The target was an HTH arsR-type domain-containing protein from a Chloroflexota bacterium: MADIALFGESAVRRQILRTFFARPGIVRHVRELARELGWSATIVGQELDRLERTGILTSERIGRARRYRIDEQSPIASEIRSLVQKTIGIEARIRDTIADLPGIDEAFLYGSYARGDERSTSDLDLFVIGPVDQELLSERLTEAERELGRDINVASYERGELERLRTEGDLFIEQVFDGARVPLISRQATT

The starting nanobody, numbered sequentially along its chain, was: EVQLQESGGGLVQAGGSLRLSCAASGRTSYVRVMGWFRQAPGKEREFVAEIRWTTESIYYADSVKGRFTISRDNAKNTVYLQMNSLKPEDTAVYYCAARDMFKPFYDYWGQGTQVTVSS

This is the structural model for those sequences.
């Protein structure tokens, strides 16, 4: 719903955005991208031109080919990335894949993705709090991995276990909670 | 738990080849990454290669790129290390290792298999 409000109803536009925001450093020609997505080069070219005019993508001519990439020079590049990831990208796809599983109290991304220093080969690091069934979680996250083309590592803890580890000064837990985190699921305590 | 069993080690002359195998058993449905490490006498254990299940991504240590190839069978329970153009400095105990989706570190280890490369 939010993806339609922000990016319109164009399936090809959403697919193009998912491609460029799937990893750092993605670069594509029109025909290459059209082949990957199963759309005509004319339709893809029109959408790439629109995304360039709006400042989301940039291009340069190399020989006879025009190559597109995320416009990292945009003064709002980080905000555009956050919007894409939260609505149609990595963060949205992971959240939506697991959101209806019983037992998830909180979930967030951490590690290099959350710090913003990931490499194109980096894994996604997911932290889950709550009494979720690990087999169900694994099945859903395997689906997300395939859709995203990214491996997902999971740290999963029930709240009591997590509190004990924090009290004991567990180094991994301290590093996660001292570091950058990107929330995916947050449930309010009832008081 | 996951149990790992290596095989295929042995004695080979420099320039030769060996193929190591690692069979995983037990609770393997969560396994996501399998790899190879090695430890020469008096040295620390070092990474050699890994393969990821879902994305099929493969990574090698620089010292073995172009000479070693990691692969898996269709059943996803066995991983191979094809070692070509072997050198005396490849002499080590080779360990299979694994991690599942819920373990951010390699927590499962085999017993190791000896590879000796003679000049």
């Amino acid at each position: 719903m939010a993806d339609i409000a922000l990016f319109g109803e164009s399936a090809v536009r959403r697919q193009i955005l998912r491609t460029f925001f799937a990893r750092p450093g993605i670069v594509r020609h029109v025909r290459e991208l059209a082949r990957e997505l199963g759309w005509s080069a004319t339709i893809v070219g029109q959408e790439l031109d629109r995304l360039e005019r709006t400042g989301i993508l940039t291009s340069e001519r190399i020989g006879r080919a025009r190559r597109y990439r995320i416009d990292e020079q945009s003064p709002i590049a980080s905000e555009i990335r956050s919007l894409v990831q939260k609505t149609i990208g990595i963060e949205a796809r992971i959240r939506d894949t697991i959101a209806d599983l019983p037992g998830i109290d909180e979930a967030f991304l951490y590690g290099s993705y959350a710090r913003g220093d990931e490499r194109s080969t980096s894994d996604l690091d997911l932290f889950v709090i709550g009494p979720v069934d690990q087999e169900l979680l694994s099945e859903r996250l395997t689906e997300a991995e395939r859709e995203l083309g990214r491996d997902i590592n999971v740290a999963s803890y029930e709240r009591g276990e997590l509190e004990r580890l924090r009290t004991e000064g567990d180094l991994f837990i301290e590093q996660v909670f001292d570091g950058a985190r990107v929330p995916l699921i947050s449930r309010q305590a009832t008081t | 738990e996951v149990q790992l069993q290596e095989s295929g080690g042995g004695l080979v002359q420099a320039g030769g080849s060996l193929r190591l195998s690692c069979a995983a058993s037990g609770r393997t449905s969560y396994v996501r990454v399998m790899g190879w490490f090695r430890q020469a006498p008096g040295k620390e254990r070092e990474f050699v290669a890994e393969i990821r299940w879902t994305t099929e991504s493969i990574y090698y240590a620089d010292s073995v790129k172009g000479r070693f190839t990691i692969s898996r069978d269709n059943a996803k329970n066995t991983v191979y290390l094809q070692m070509n153009s072997l050198k005396p400095e490849d002499t080590a105990v080779y360990y299979c290792a694994a991690r599942d989706m819920f373990k951010p570190f390699y927590d499962y280890w085999g017993q190791g298999t000896q590879v000796t490369v003679s000049s």

Every structure and outcome here reflects how a prediction model saw the interface, and none was measured at the bench.

The first variant, R32H in CDR1, came out level with the starting design in the prediction. Arg32 had hydrogen-bonded to Ser138 and Thr142 on a target helix and formed a salt bridge with Glu145. The shorter histidine reached only Glu145, and the binder's Arg99 lost its salt bridge to target Asp123. Those losses carried no evident cost, but the starting sequence remained the working design.

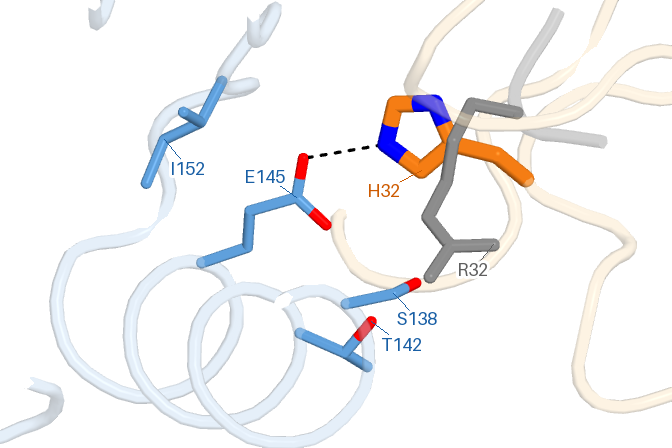
R32H beside target Ser138, Thr142 and Glu145, with the old side chain in gray, the new one in orange and target residues in blue. The close-ups each come from a single predicted structure, whose polar contacts are dashed; the text follows the consensus of the predictions, so the two can differ.

R27L, also in CDR1, was strongly disfavored by the calculation and was dropped. Arg27 had made no steady contact with the target, yet with leucine there the model could not place the nanobody reliably. The starting contacts did not explain so large an effect.

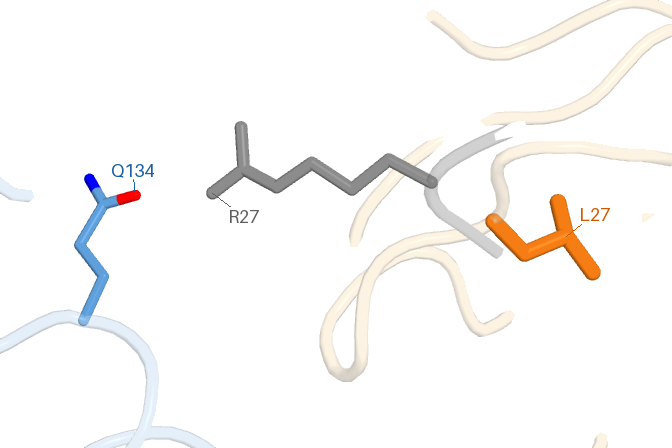
R27L near target Gln134, superimposed on the working design's pose.

In CDR3, F102L came out behind in the prediction. Phe102 had rested against Gln134, Leu137 and Ser138 of the target helix and Val154 of a nearby strand, whereas the leucine variant had no dependable binding geometry. The smaller side chain probably filled that space less well, and phenylalanine stayed.

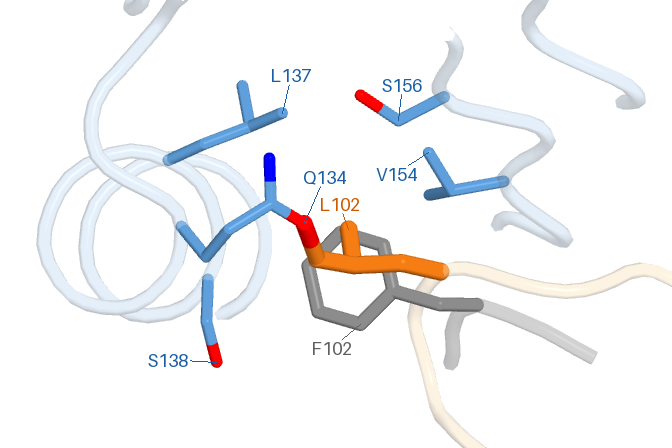
F102L among target Gln134, Leu137, Ser138 and Val154.

Pairing Y30F in CDR1 with R52V in CDR2 was predicted to destabilize the complex severely. Tyr30 had lain against target Glu135 and Ser138, hydrogen-bonding to the Glu135 backbone, while Arg52 had formed salt bridges with target Asp123 and Asp151. The variant could not be positioned with confidence and was discarded. Taking a positive charge away from two carboxylates was a plausible cause, although the mutations were not tested separately.

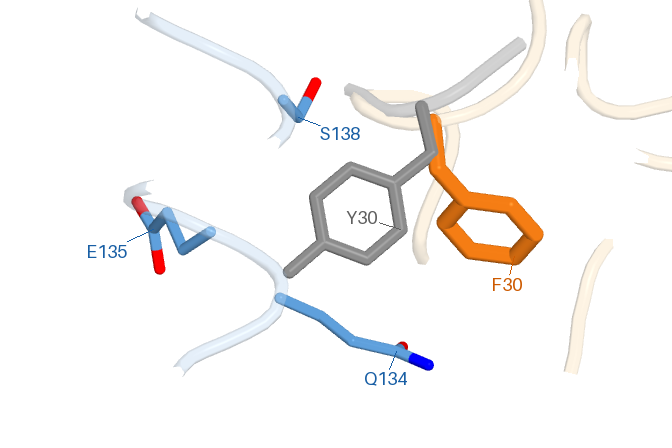
Y30F near target Gln134, Glu135 and Ser138, superimposed on the working design's pose.

The calculation disfavored T55D in CDR2. Thr55 had sat against Arg150 and Asp151 in a target loop and hydrogen-bonded to Asp151; with aspartate, the binding mode became uncertain. Repulsion from Asp151 may have outweighed any attraction to Arg150, and the mutation was not kept.

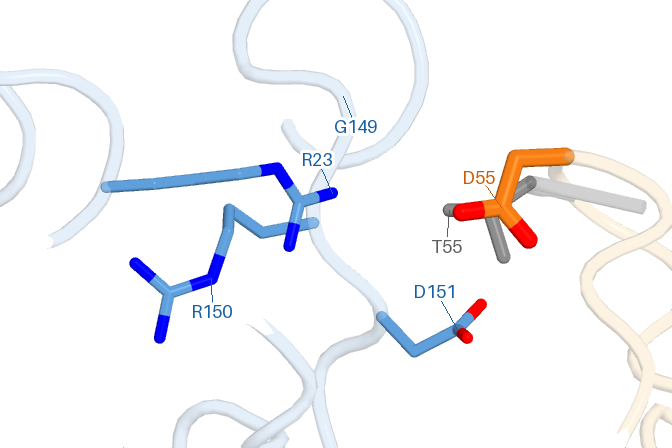
T55D near target Gly149, Arg150 and Asp151, overlaid on the working design's pose.

One position earlier, T54I came out ahead in the prediction and entered the working design. Thr54 had touched target Glu145 and hydrogen-bonded to it. Isoleucine gave up that bond but lay against both Glu145 and Arg146, which suggested that the aliphatic stems of these charged helix residues suited a hydrophobic partner. Nearby, the binder's Tyr30 gained a hydrogen bond to target Glu135, while its Arg32 and Thr55 lost theirs to Ser138 and Asp151, respectively.

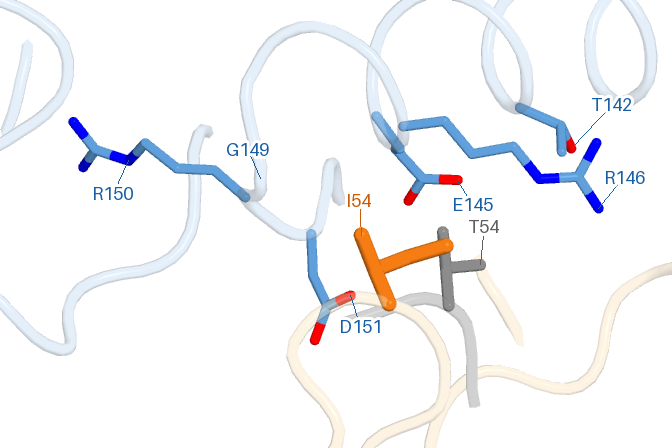
T54I beside target Thr142, Glu145 and Arg146.

S57K in CDR2 left the prediction essentially unchanged and was not adopted. Ser57 had had no steady partner, and the longer lysine only grazed target Thr121 and Gly149. The binder's Arg52 also settled against target Asp151, but these additions were apparently too modest to matter.

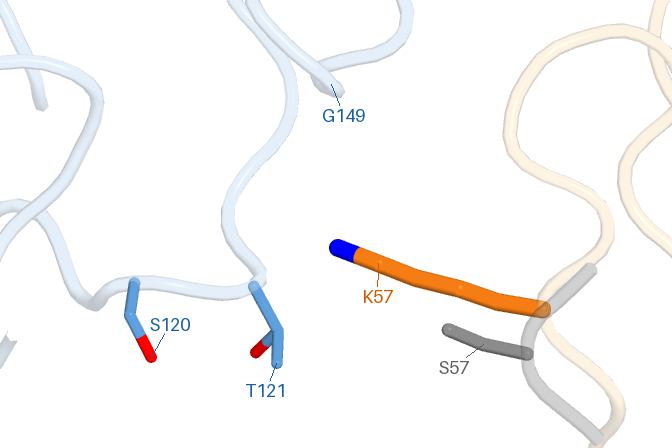
S57K near target Ser120, Thr121 and Gly149.

The CDR2 mutation T55Y was predicted to stabilize the complex and was carried forward. In the working design, Thr55 had only brushed target Gly149 and Arg150. Tyrosine lay along Gly149, Arg150 and Asp151 and hydrogen-bonded to the Asp151 backbone, while the neighboring Ile54 gained contact with target Thr142. The large, uncharged ring probably helped by covering more of the loop.

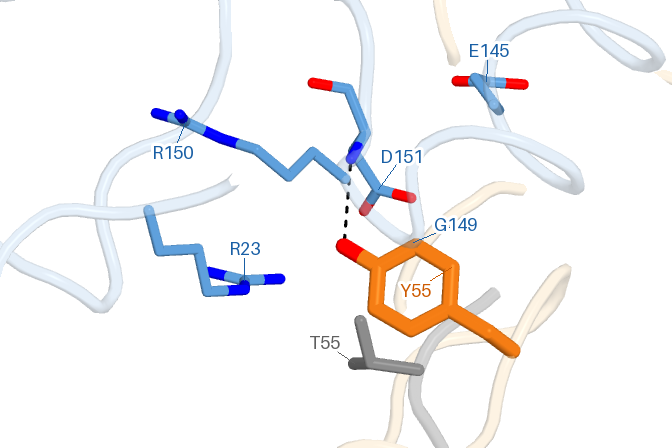
T55Y beside target Gly149, Arg150 and Asp151.

A variant combining R32K in CDR1 with R52E and Y59K in CDR2 fell far behind in the prediction and was set aside. Arg32 had engaged target Thr142 and Glu145, Arg52 had paired with Asp123 and Asp151, and Tyr59 had just skimmed Thr121. No reliable arrangement emerged after the mutations. A glutamate facing two aspartates was the likeliest problem, though either lysine could have contributed.

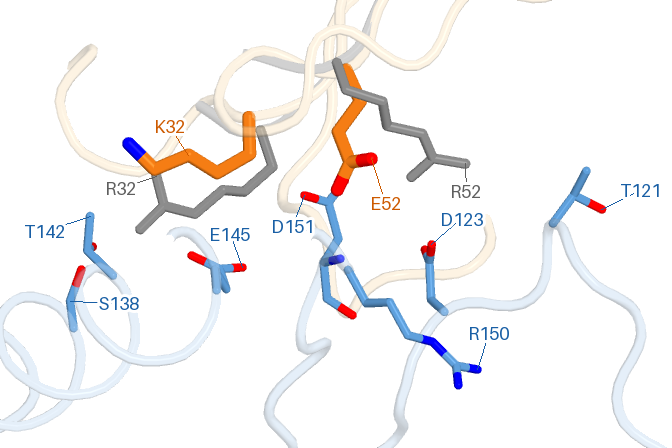
R32K and R52E near target Asp123, Thr142, Glu145 and Asp151, overlaid on the working design's pose.

Together, M101G and F102G in CDR3 were heavily disfavored by the calculation, and neither was kept. Met101 had nestled against target Ser138, Leu141 and Val154, with a main-chain hydrogen bond to the Val154 backbone, and Phe102 had touched Gln134 and Val154. With two glycines, the model found no convincing placement. They removed much of the loop's hydrophobic surface and may also have made its backbone too flexible to pair with the target strand.

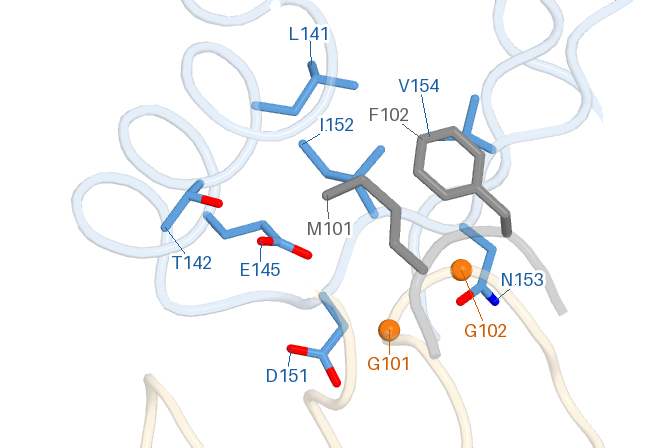
M101G and F102G near target Leu141, Asn153 and Val154, superimposed on the working design's pose.

Y30F, Y55T and D107Y, one in each CDR, came out ahead in the prediction and together gave the new working design. Phe30 kept the tyrosine's contacts with target Glu135 and Ser138 and added Gln134. The restored Thr55 sat against target Gly149 and Arg150 but lacked the tyrosine's hold on Asp151, and binder position 107 had no steady partner before or after. The broader contact at position 30 may have helped, but no single mutation could be credited. Phenylalanine's acceptance here did point toward R52V as the liability in the earlier pair.

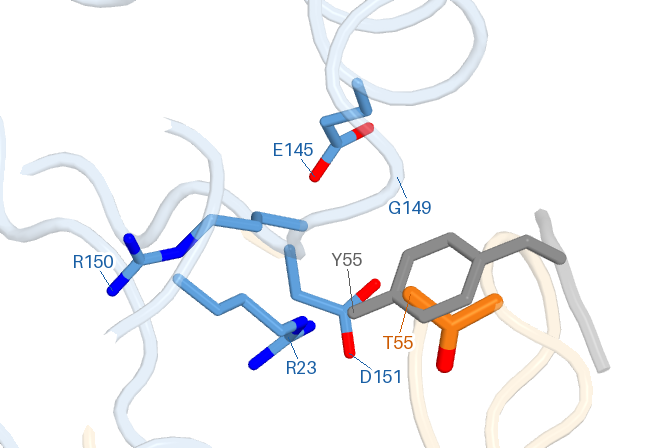
Y55T beside target Gly149, Arg150 and Asp151.

The calculation was indifferent to D100Y in CDR3, so the working design stood. Neither side chain made steady contact with the target. Elsewhere, the binder's Ser29 and Arg32 gained hydrogen bonds to target Glu135 and Ser138, and its Pro104 met Asn153, without any clear overall benefit.

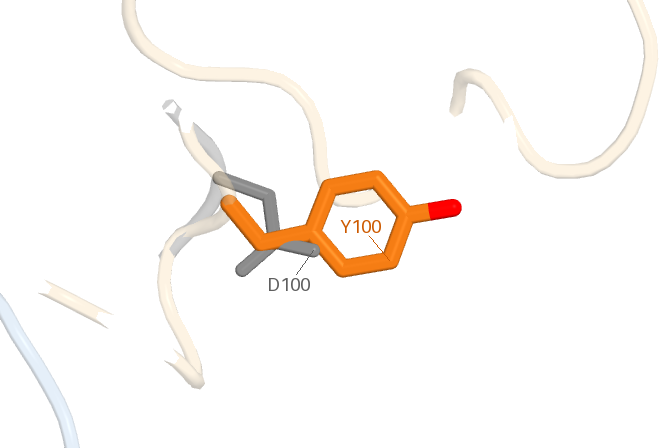
D100Y, with no target residue close enough to be drawn.

R99G with F102W, both in CDR3, was predicted to destabilize the complex and was not retained. Glycine removed the salt bridge from Arg99 to target Asp123. Tryptophan occupied the phenylalanine's site against target Gln134, Leu137 and Val154, reached Ser156 and hydrogen-bonded to Ser138. Meanwhile, the binder's Ile54 traded target Arg146 for the adjoining loop, and its Phe30 lost Gln134. The missing charge, the bulkier ring or both could have been responsible.

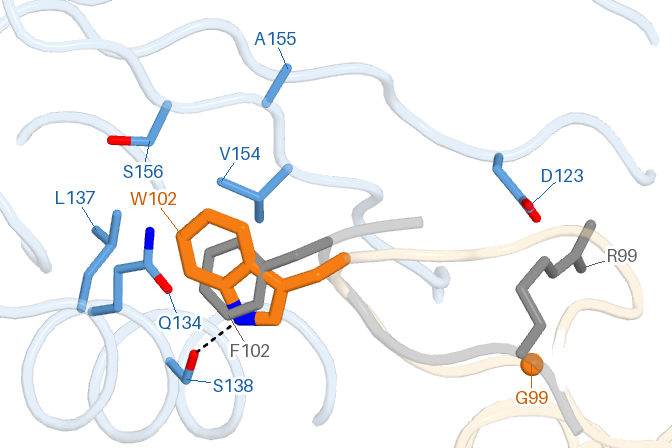
F102W and R99G near target Asp123, Gln134, Ser138 and Val154.

Combining Y59N in CDR2 with F102W put the variant far behind in the prediction, and it too was dropped. Asn59 lost the tyrosine's glancing contact with target Thr121. Trp102 touched target Gln134, Ser138 and Val154 but not Leu137, and the binder's Phe30 again lost Gln134. Two setbacks involving tryptophan suggested that it fitted poorly, although it was never tried alone.

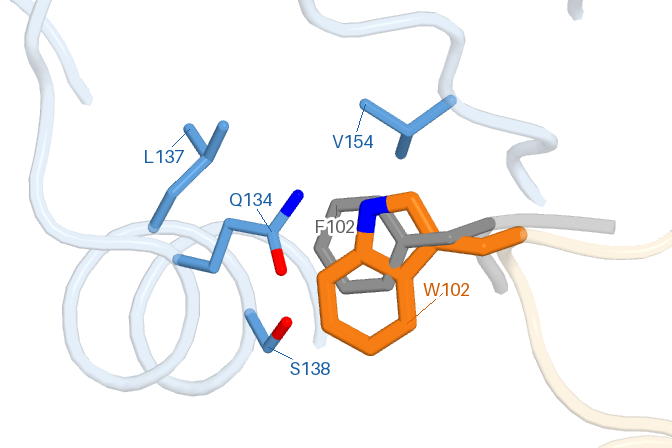
F102W among target Gln134, Leu137, Ser138 and Val154.

W53L and S57K, both in CDR2, were favored by the calculation and joined the working design. Neither tryptophan nor leucine at position 53 made steady contact with the target. Lys57, replacing an unengaged serine, hydrogen-bonded to the backbone of target Gly149, while the binder's Ser29 and Arg32 gained hydrogen bonds to Glu135 and Ser138. Since S57K alone had been neutral in an earlier background, the gain may have depended on Leu53 or on the intervening mutations.

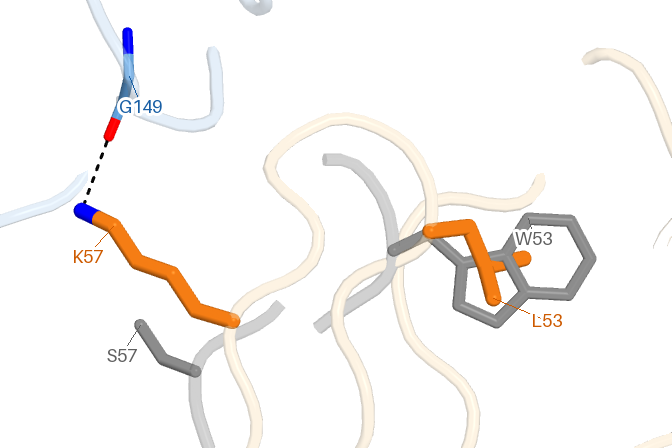
S57K and W53L shown with target Gly149.

That variant was the best overall and came out far ahead of the start in the prediction, with a confidently modelled interface. It carried Y30F, W53L, T54I, S57K and D107Y: EVQLQESGGGLVQAGGSLRLSCAASGRTSFVRVMGWFRQAPGKEREFVAEIRLITEKIYYADSVKGRFTISRDNAKNTVYLQMNSLKPEDTAVYYCAARDMFKPFYYYWGQGTQVTVSS

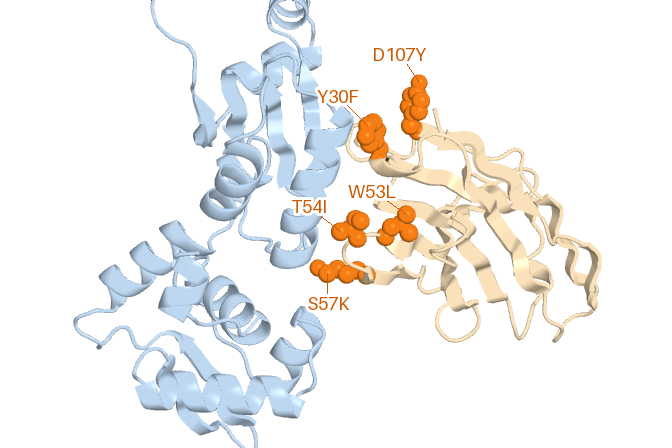
The whole final complex, with the target in pale blue, the binder in pale orange and the side chains that differ from the start as orange spheres.

For this target, the predictions favored a hydrophobic anchor between helix and strand, supported by positive charges facing the acidic residues. The binder's Met101 and Phe102 supplied the anchor, covering target Leu137, Leu141 and Val154, with Met101 also pairing with the strand backbone. Binder Arg32 met target Glu145, Arg52 bridged Asp123 and Asp151, and Arg99 engaged Asp123 and Asn153. In the final model, the binder's Arg27 also formed a salt bridge with target Glu135, a possible reason for its earlier sensitivity.

Along the target helix, the favored designs had nonpolar side chains: isoleucine at binder position 54, which helped on its own, and phenylalanine at 30, which arrived with other mutations. Facing the target loop around Gly149, position 55 suited uncharged threonine or tyrosine, and lysine at 57 could reach the backbone.

The predictions argued against aspartate at binder position 55 and leucine at 27 or 102. With less certainty about individual causes, they also disfavored variants that removed Arg52 or Arg99, reduced the anchor to glycines, or enlarged Phe102 to tryptophan.